The target is a DUF3010 domain-containing protein from Flavobacterium.

Target sequence: MKVCAIEIKSNKIIFVVLEKDSDNQITESTGKVKTIVLDDDHNHSQVIDCIETIHSHFNSLEIDKIVILSRSSKGQFSSSGISFKLEGFIQAYKNKPVEFVSPKTLSAFYKKNTLGIAAQFSYQSEASKLAYYILNS

Its site centres on an exposed stretch of backbone from Lys32 to Asp39, part strand and part loop, with Lys12 and Phe121 nearby. Alongside runs a helical surface that includes Gln46, Asp49, Cys50, Thr53, Ser56, His57 and Ser60.

The binder is a 66-residue minibinder that starts as: NETKVRVPTELMSPETLVKFMKLYDRQLHDDDQEIEVTIKEGYYELIAQNISEEFLERLIREFLAQ

Here is the predicted structure of the unmutated complex.
């Protein structure tokens, strides 16, 4: 099973791709492109280019599922407008299931389990936790 | 070490950019290398860590020449 897990921070889409093989070994498959960023969500051509870039990238990853870490309604950092737009662009992807997982669900899992793979970069930490959770639940 | 390169969208459509990114993954082997793709008006800004500007521009040029 191959999963693309996503954390959205402001105008940035951060993703991690993990794959679980028939021997239950989990490997990192994200590639070198780790983030996609939308500069101006009020610019029509940028929005169209952003949607097409995201969806084309998902097609190229040959993944079984996309999972988004859902946003807390209690966030202290409320750049929420563009973040929810990016969430919607990802949800519109037609070719594979797109699911949400709450931070509370993720936290509950890691009270009883250990992350079995290191994130390549610290900013990917939450996306890595999400991908690992999906492959082990 | 950060490198920034601009690629006009008239040279690469979103779909073409994704194909280039797959080629890029095949050419880069170091674990400390990464790319951020920023979508701007009329161009992509590729922000790369631990990849030289000369190398990245050469890859783009060779890809577009195909």
């Amino acid at each position: 099973m191959k999963v693309c897990a996503i954390e959205i921070k402001s105008n940035k889409i951060i993703f991690v791709v993990l794959e679980k093989d028939s021997d239950n070994q989990i490997t990192e498959s994200t590639g070198k492109v780790k983030t996609i960023v939308l500069d101006d969500d009020h610019n029509h051509s940028q929005v169209i280019d952003c949607i097409e870039t995201i969806h084309s990238h998902f097609n190229s990853l040959e993944i079984d599922k996309i999972v988004i870490l859902s946003r807390s309604s209690k966030g202290q950092f409320s750049s929420s407008g563009i973040s929810f737009k990016l969430e919607g662009f990802i949800q519109a992807y037609k070719n594979k299931p797109v699911e949400f997982v709450s931070p509370k669900t993720l936290s509950a899992f890691y009270k009883k389990n250990t992350l079995g793979i290191a994130a390549q970069f610290s900013y990917q930490s939450e996306a890595s936790k999400l991908a690992y959770y999906i492959l082990n639940s | 070490n950060e490198t920034k390169v601009r690629v006009p969208t008239e040279l690469m459509s979103p779909e073409t950019l994704v194909k280039f990114m797959k080629l890029y993954d095949r050419q880069l082997h170091d674990d400390d290398q990464e790319i951020e793709v920023t979508i701007k008006e009329g161009y992509y800004e590729l922000i790369a860590q631990n990849i030289s500007e000369e190398f990245l521009e050469r890859l783009i040029r060779e890809f577009l020449a195909q």

Its second strand pairs with the target's exposed backbone, and its first helix lies against the helical surface. Each round applies one or more substitutions to the baseline, the best design so far. However plausible they look, all structures and binding effects here are computed, not measured.

## Round 1: E34V

When E34V is introduced, the predicted complex is about as tight as before. The binder's loop residue Glu34 rests against target Lys34, Phe121 and Tyr123 and hydrogen bonds to the tyrosine. Valine keeps Lys34 and Phe121 but gives up Tyr123, and binder Leu28 leaves target Lys32. The hydrogen bond appears dispensable. The baseline stays.

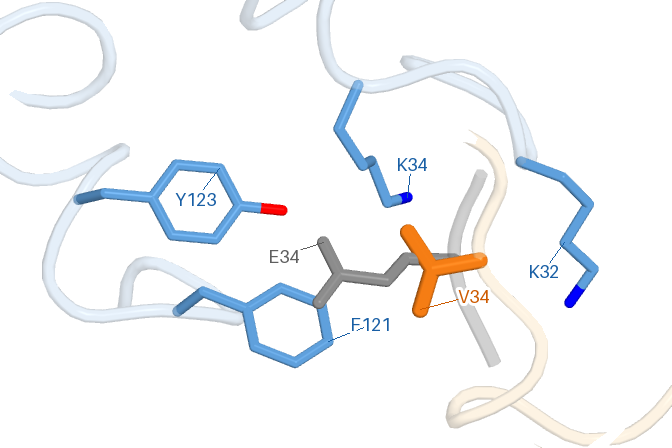
E34V beside target Lys34, Phe121 and Tyr123, with the old side chain gray, the new one orange and target residues blue. Dashes in these pictures mark polar contacts in a single prediction; a bond that most other predictions lack is treated as absent in the text.

## Round 2: Q33K, E36Q, V37A, E41R

The variant carrying Q33K, E36Q, V37A and E41R is predicted to associate far less readily than the baseline, and is dropped. It cannot be placed reliably, so only the old contacts offer clues. Binder Glu36 loses the charge that pairs with target Lys12, and binder Val37 shrinks within the paired strand. Either could matter, as could the changes beside target Lys32 and Asn43.

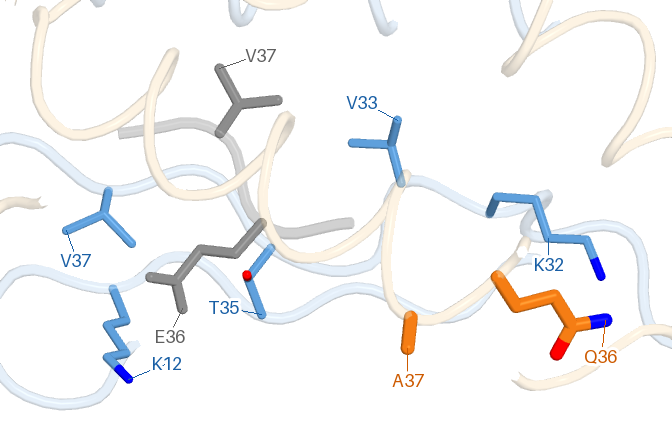
E36Q and V37A laid onto the baseline pose, near target Lys12, Val33, Thr35 and Val37.

## Round 3: V37F

V37F is expected to leave the binder less able to bind. Phenylalanine preserves the backbone hydrogen bonds to target Thr35 and Val37 and reaches Thr53, but binder Glu41 comes away from target Asn43 and Gln46. The ring may be too bulky to fit without shifting the end of the strand. Valine stays.

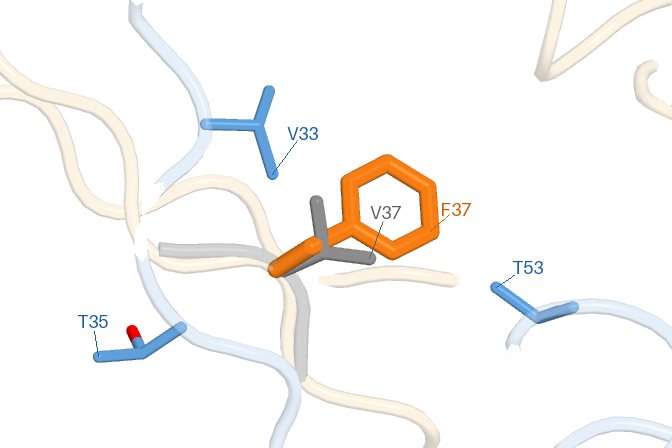
V37F among target Val33, Thr35 and Thr53.

## Round 4: P14F, K22S, I35W, V37Y

Once P14F, K22S, I35W and V37Y are in the sequence, predicted affinity is far lower, and the set is discarded. No dependable complex emerges. In the baseline, binder Ile35 and Val37 pair with the target backbone, while Pro14 and Lys22 meet its helical surface. Three new aromatic side chains could crowd this interface, though no single substitution can be blamed.

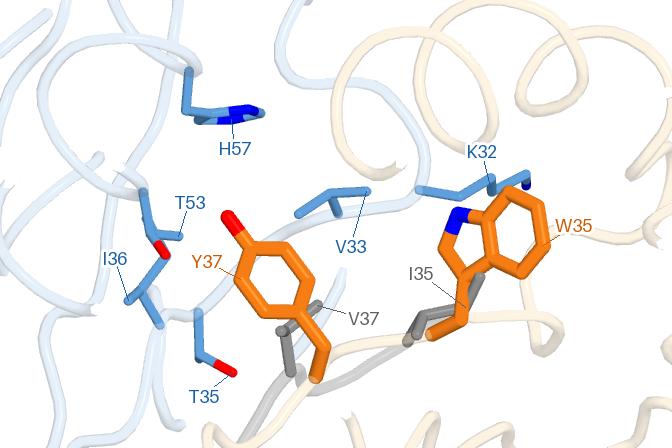
V37Y and I35W with target Val33, Thr35, Thr53 and His57.

## Round 5: V18A, K22T, E34Y, V37L

Modelled binding with V18A, K22T, E34Y and V37L holds about level. On the binder helix, Ala18 still meets target Ser56 and His57, and Thr22 hydrogen bonds to target Ser60. Binder Tyr34 keeps the glutamate's neighbours without its hydrogen bond, and Leu37 maintains the strand pairing, suggesting room for a somewhat larger aliphatic residue. None is carried forward.

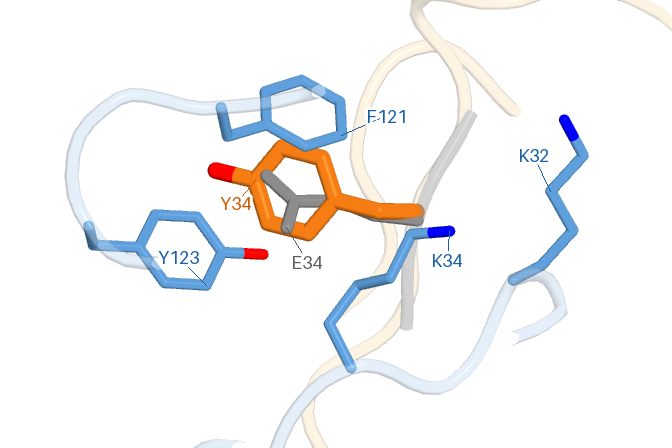
E34Y next to target Lys34, Phe121 and Tyr123.

## Round 6: I39V

Following I39V, the computed complex shows essentially unchanged binding. At this strand position, valine retains the backbone bonds to target Val37 and Asp39 and sits against Gln46, Asp49 and Cys50. Being shorter, it misses target Thr53, apparently at little cost. The baseline keeps isoleucine.

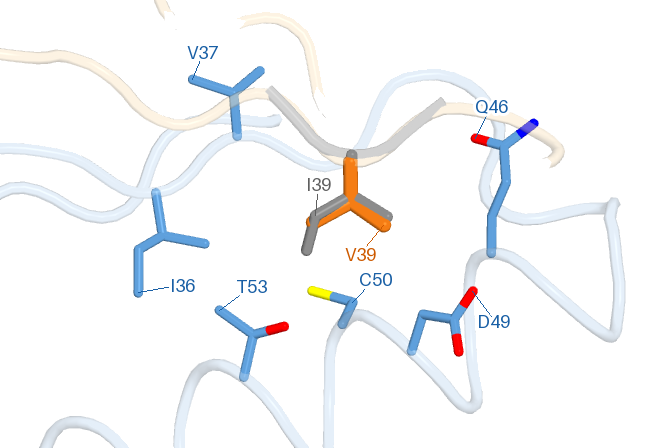
I39V facing target Gln46, Asp49, Cys50 and Thr53.

## Round 7: E36I, V37T

When E36I and V37T are introduced, the predicted complex is much weaker, with no trustworthy arrangement of the chains. Isoleucine cannot reproduce binder Glu36's salt bridge to target Lys12 or its hydrogen bond to Thr35. Threonine resembles valine in shape but adds a hydroxyl to a nonpolar position. Both may contribute, and neither is kept.

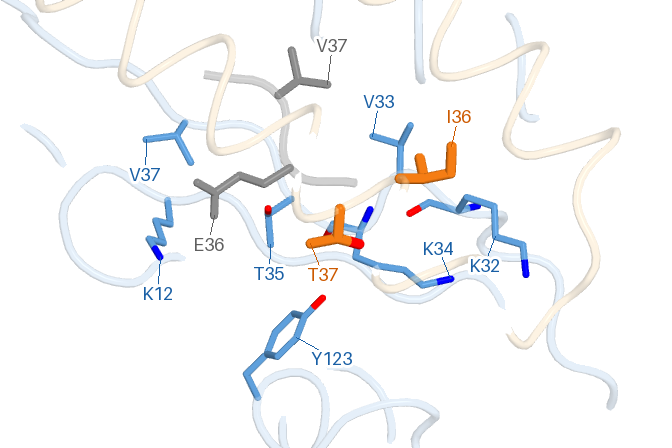
V37T and E36I laid onto the baseline pose, beside target Lys12, Val33, Thr35 and Val37.

## Round 8: L28V, I39L

The variant with L28V and I39L is predicted to associate more readily and becomes the baseline. Binder residue 28 trades side-chain contact with target Lys32 for a backbone hydrogen bond, and binder Tyr24 now leans on that lysine. Binder Leu39 keeps the strand pairing and target Asp49 and Cys50, but loses Gln46 and Thr53. The rearrangement around Lys32 may outweigh those losses, although the substitutions are not tested separately.

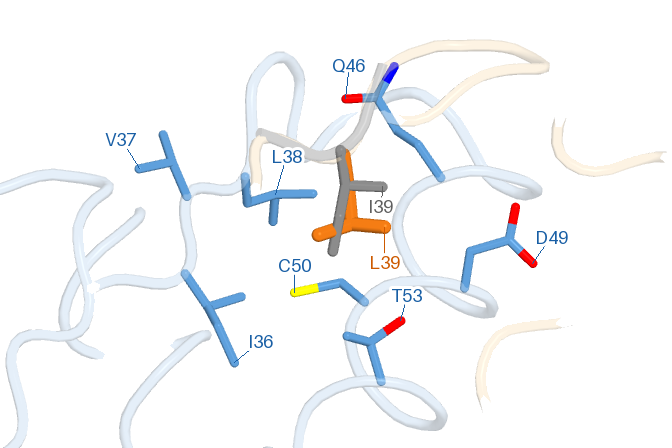
I39L with target Gln46, Asp49, Cys50 and Thr53.

## Round 9: E34V

On this baseline, E34V is expected to leave the binder better able to bind, and it is kept. As in round 1, valine contacts target Lys34 and Phe121 and loses Tyr123. Elsewhere, binder Lys22 settles against target Ser60, while binder Asp30 and Gln33 release target Lys32. The contacts do not clearly explain the gain, but the earlier neutral result shows that the effect depends on the surrounding sequence.

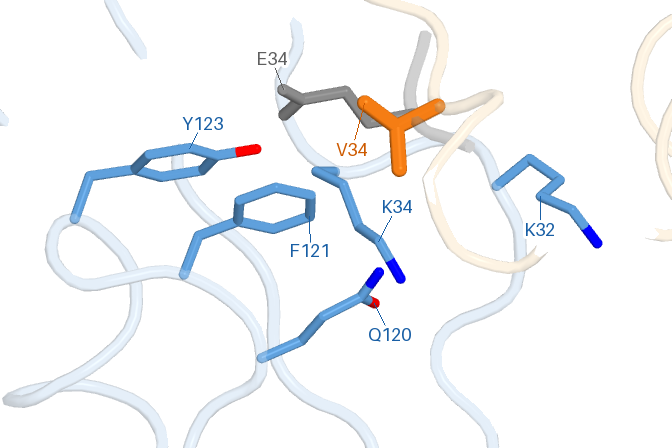
E34V near target Lys32, Lys34, Phe121 and Tyr123.

## Round 10: L17G, H29R, E36R, E41Q

With L17G, H29R, E36R and E41Q in the sequence, computed affinity falls sharply, and the baseline stands. The bound geometry is uncertain. Binder Arg36 would put a positive charge beside target Lys12, and glycine could loosen the first helix even though binder Leu17 only grazes the target. E41Q also alters the partner of target Asn43. These effects cannot be separated.

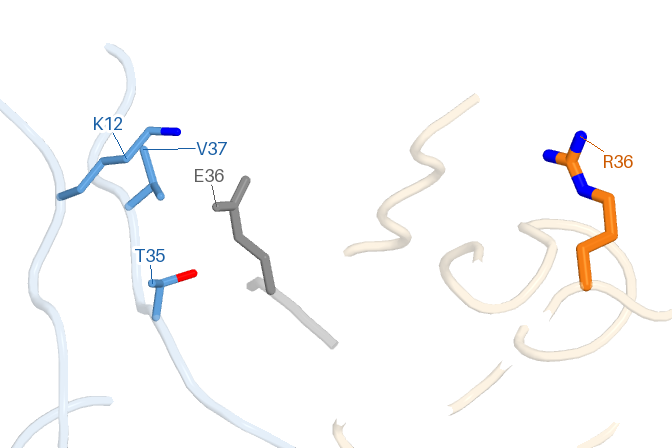
E36R laid onto the baseline pose, with target Lys12, Thr35 and Val37.

## Round 11: K22R, L39I

Following K22R and L39I, the modelled complex shows improved binding, and both are carried forward. Where binder Lys22 engages only target Ser60, arginine also hydrogen bonds to His57 and touches Leu61, plausibly through its longer reach and broad guanidinium group. The restored binder Ile39 recovers target Gln46. Either substitution or both could account for the gain.

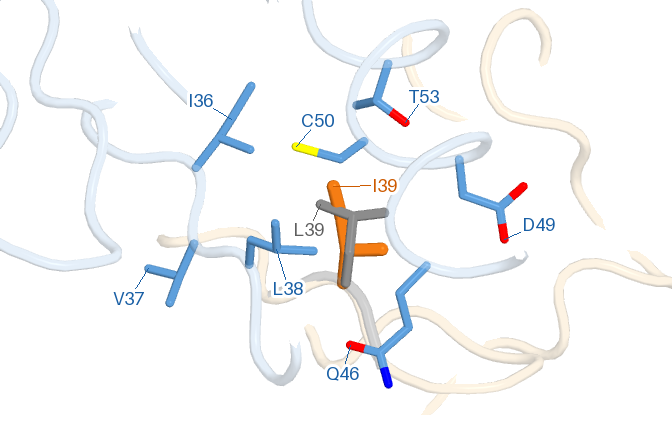
L39I against target Leu38, Gln46, Asp49 and Cys50.

## Round 12: E10S, V18A, D31P, E45L

Predicted binding with E10S, V18A, D31P and E45L improves, and all four enter the baseline. Binder positions 10 and 45 make no lasting contact with the target. Binder Ala18 keeps target Ser56 but loses His57, as does binder Arg22 its bond to that histidine. Binder Pro31 preserves a backbone bond to target Gln120 and may stiffen its loop. Binder Lys40 gains a salt bridge to target Asp39, and binder Tyr44 closes on target Thr53. The benefit belongs to the set as a whole.

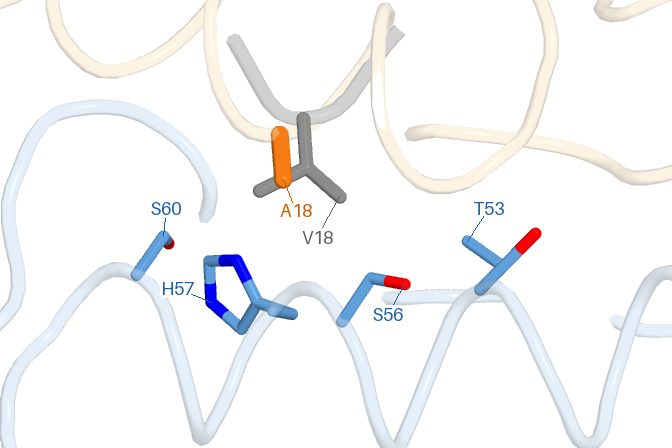
V18A beside target Thr53, Ser56, His57 and Ser60.

## Round 13: E36R, K40Q

When E36R and K40Q are introduced, the computed complex is weaker. Binder Arg36 still lies on target Val37, but the salt bridge to Lys12 and hydrogen bond to Thr35 disappear. Binder Gln40 touches target Asp39 without pairing with its charge. Poorer charge matching along the strand is the likely cause, and the pair is dropped.

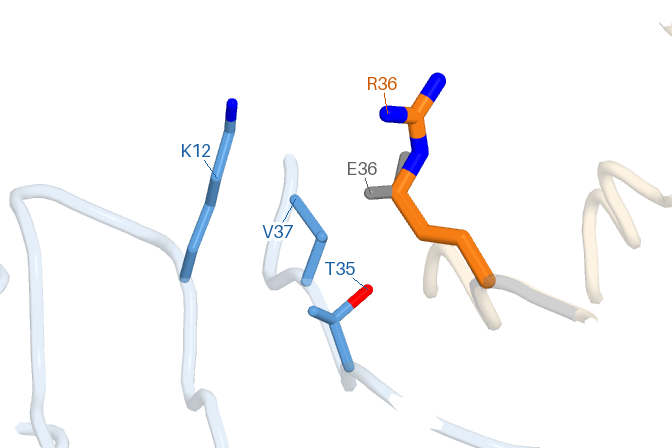
E36R near target Lys12, Thr35 and Val37.

## Round 14: E36V, I39Q

The variant with E36V and I39Q is predicted to associate far less readily and is set aside. Binder Val36 loses the polar links to target Lys12 and Thr35. Binder Gln39 keeps its neighbours and adds a hydrogen bond to target Thr53, while binder Tyr44 loses its own bond there and Arg22 its bond to target Ser60. Enclosing an amide in place of a hydrocarbon may compound the missing salt bridge.

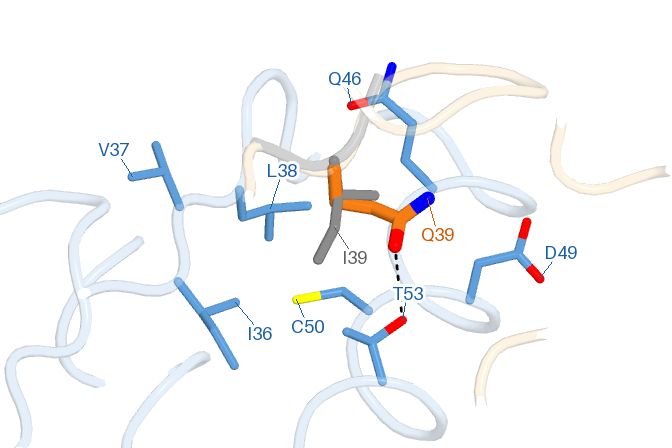
I39Q among target Leu38, Gln46, Asp49, Cys50 and Thr53.

## Round 15: E41L

E41L is expected to leave the binder much less able to bind. Binder Glu41, in the loop after the paired strand, hydrogen bonds to target Asn43 and rests against Gln46. Leucine's side chain cannot make that bond, and the variant finds no convincing placement. This lone substitution suggests that the patch needs a polar partner, so glutamate stays.

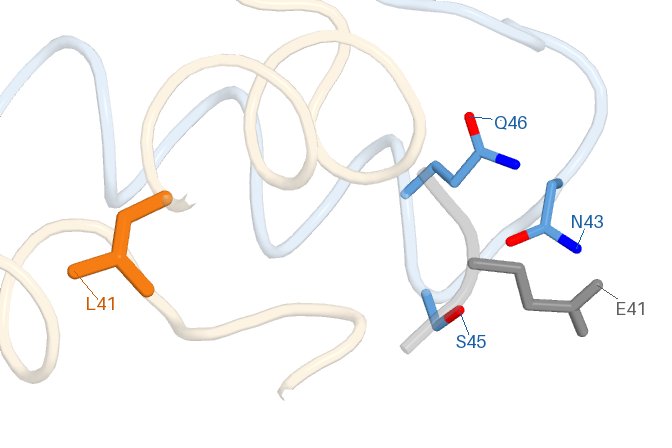
E41L laid onto the baseline pose, by target Asn43, Ser45 and Gln46.

## Round 16: V34I, Y44F

Once V34I and Y44F are in the sequence, predicted affinity is about the same, and the baseline is retained. Binder Ile34 meets target Lys34 and Phe121 as valine does. Binder Phe44 stays against target Thr53 without the hydrogen bond, and binder Ile39 picks up target Ile36 and Thr53. The hydroxyl seems optional, or the added packing offsets its loss.

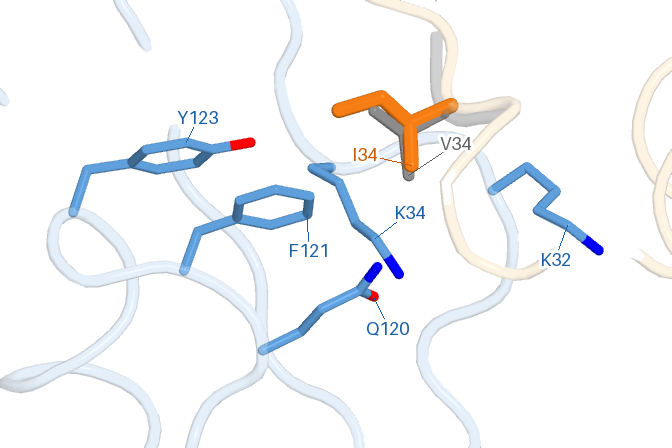
V34I alongside target Lys34, Phe121 and Tyr123.

## Round 17: R22N, Y24V

Following R22N and Y24V, the modelled complex shows impaired binding, and neither is kept. Binder Asn22 only brushes target Ser60, losing arginine's hydrogen bond and its contact with Leu61. Binder Val24 still meets target Lys32, but the following loop rearranges its backbone bonds and lets go of target Gln120. Shorter side chains may anchor this end of the helix less well.

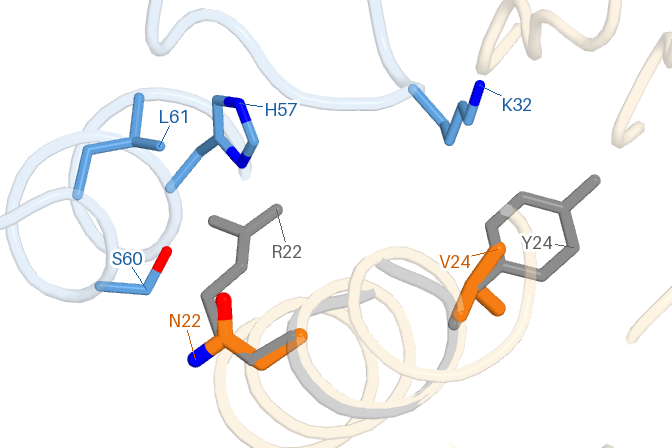
R22N and Y24V with target Lys32, His57, Ser60 and Leu61.

## Round 18: E15D, I39R

Predicted binding with E15D and I39R worsens greatly, leaving no reliable bound structure, and the baseline stands. Binder Glu15 is only marginally in contact with target Ser56, whereas binder Ile39 nestles among target Leu38, Gln46, Asp49 and Cys50. A long, charged arginine in that space is the likelier problem, though it is not tested alone.

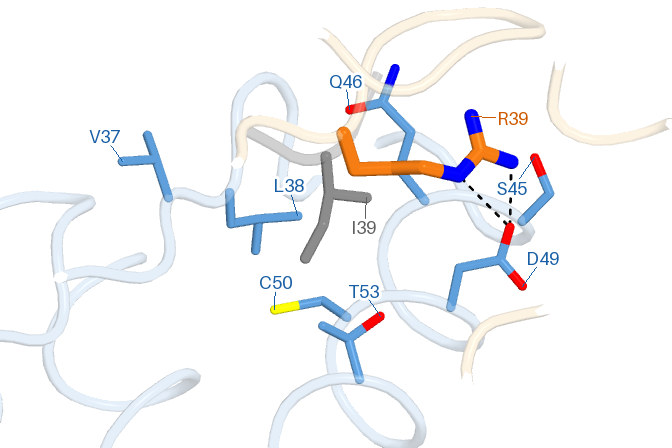
I39R near target Leu38, Gln46, Asp49 and Cys50.

## The resulting design

The best design is the round 12 variant, predicted to bind far better than the start and with a confidently modelled interface. It carries E10S, V18A, K22R, L28V, D31P, E34V and E45L, with position 39 back at isoleucine.

Final sequence: NETKVRVPTSLMSPETLAKFMRLYDRQVHDPDQVIEVTIKEGYYLLIAQNISEEFLERLIREFLAQ

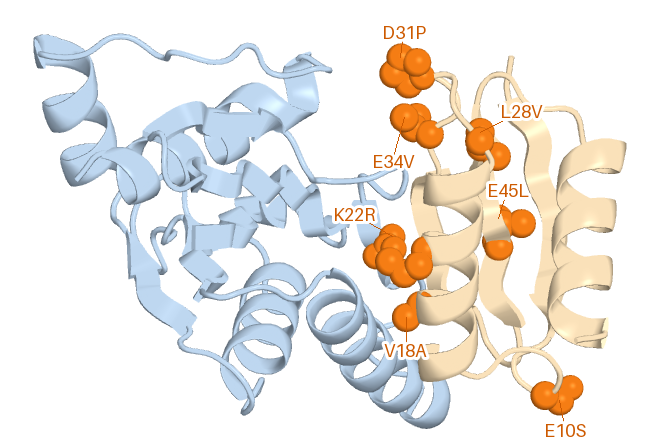
The whole final complex, with the target pale blue, the binder pale orange and side chains that differ from the start as orange spheres.

## What the target wants

The predictions favor a binder strand whose positions 35, 37 and 39 pair with the target backbone and carry medium-sized aliphatic side chains. Isoleucine serves at 35, valine or leucine at 37, and isoleucine, valine or leucine at 39. Around this core they favor matched polar partners: binder Glu36 for target Lys12 and Thr35, binder Glu41 for target Asn43, and probably binder Lys40 for target Asp39.

On the binder helix, the favored combination has a small residue at 18, arginine at 22 reaching target Ser60, and tyrosine at 24 against target Lys32. Binder position 34 is permissive, with valine preferred in the later background, and position 44 appears to accept tyrosine or phenylalanine.

The clearest things to avoid in the binder, each tested alone, are phenylalanine at 37 and leucine at 41. Every variant that replaces Glu36, or puts a polar or charged residue at 39, is also predicted to bind worse, though always alongside other substitutions.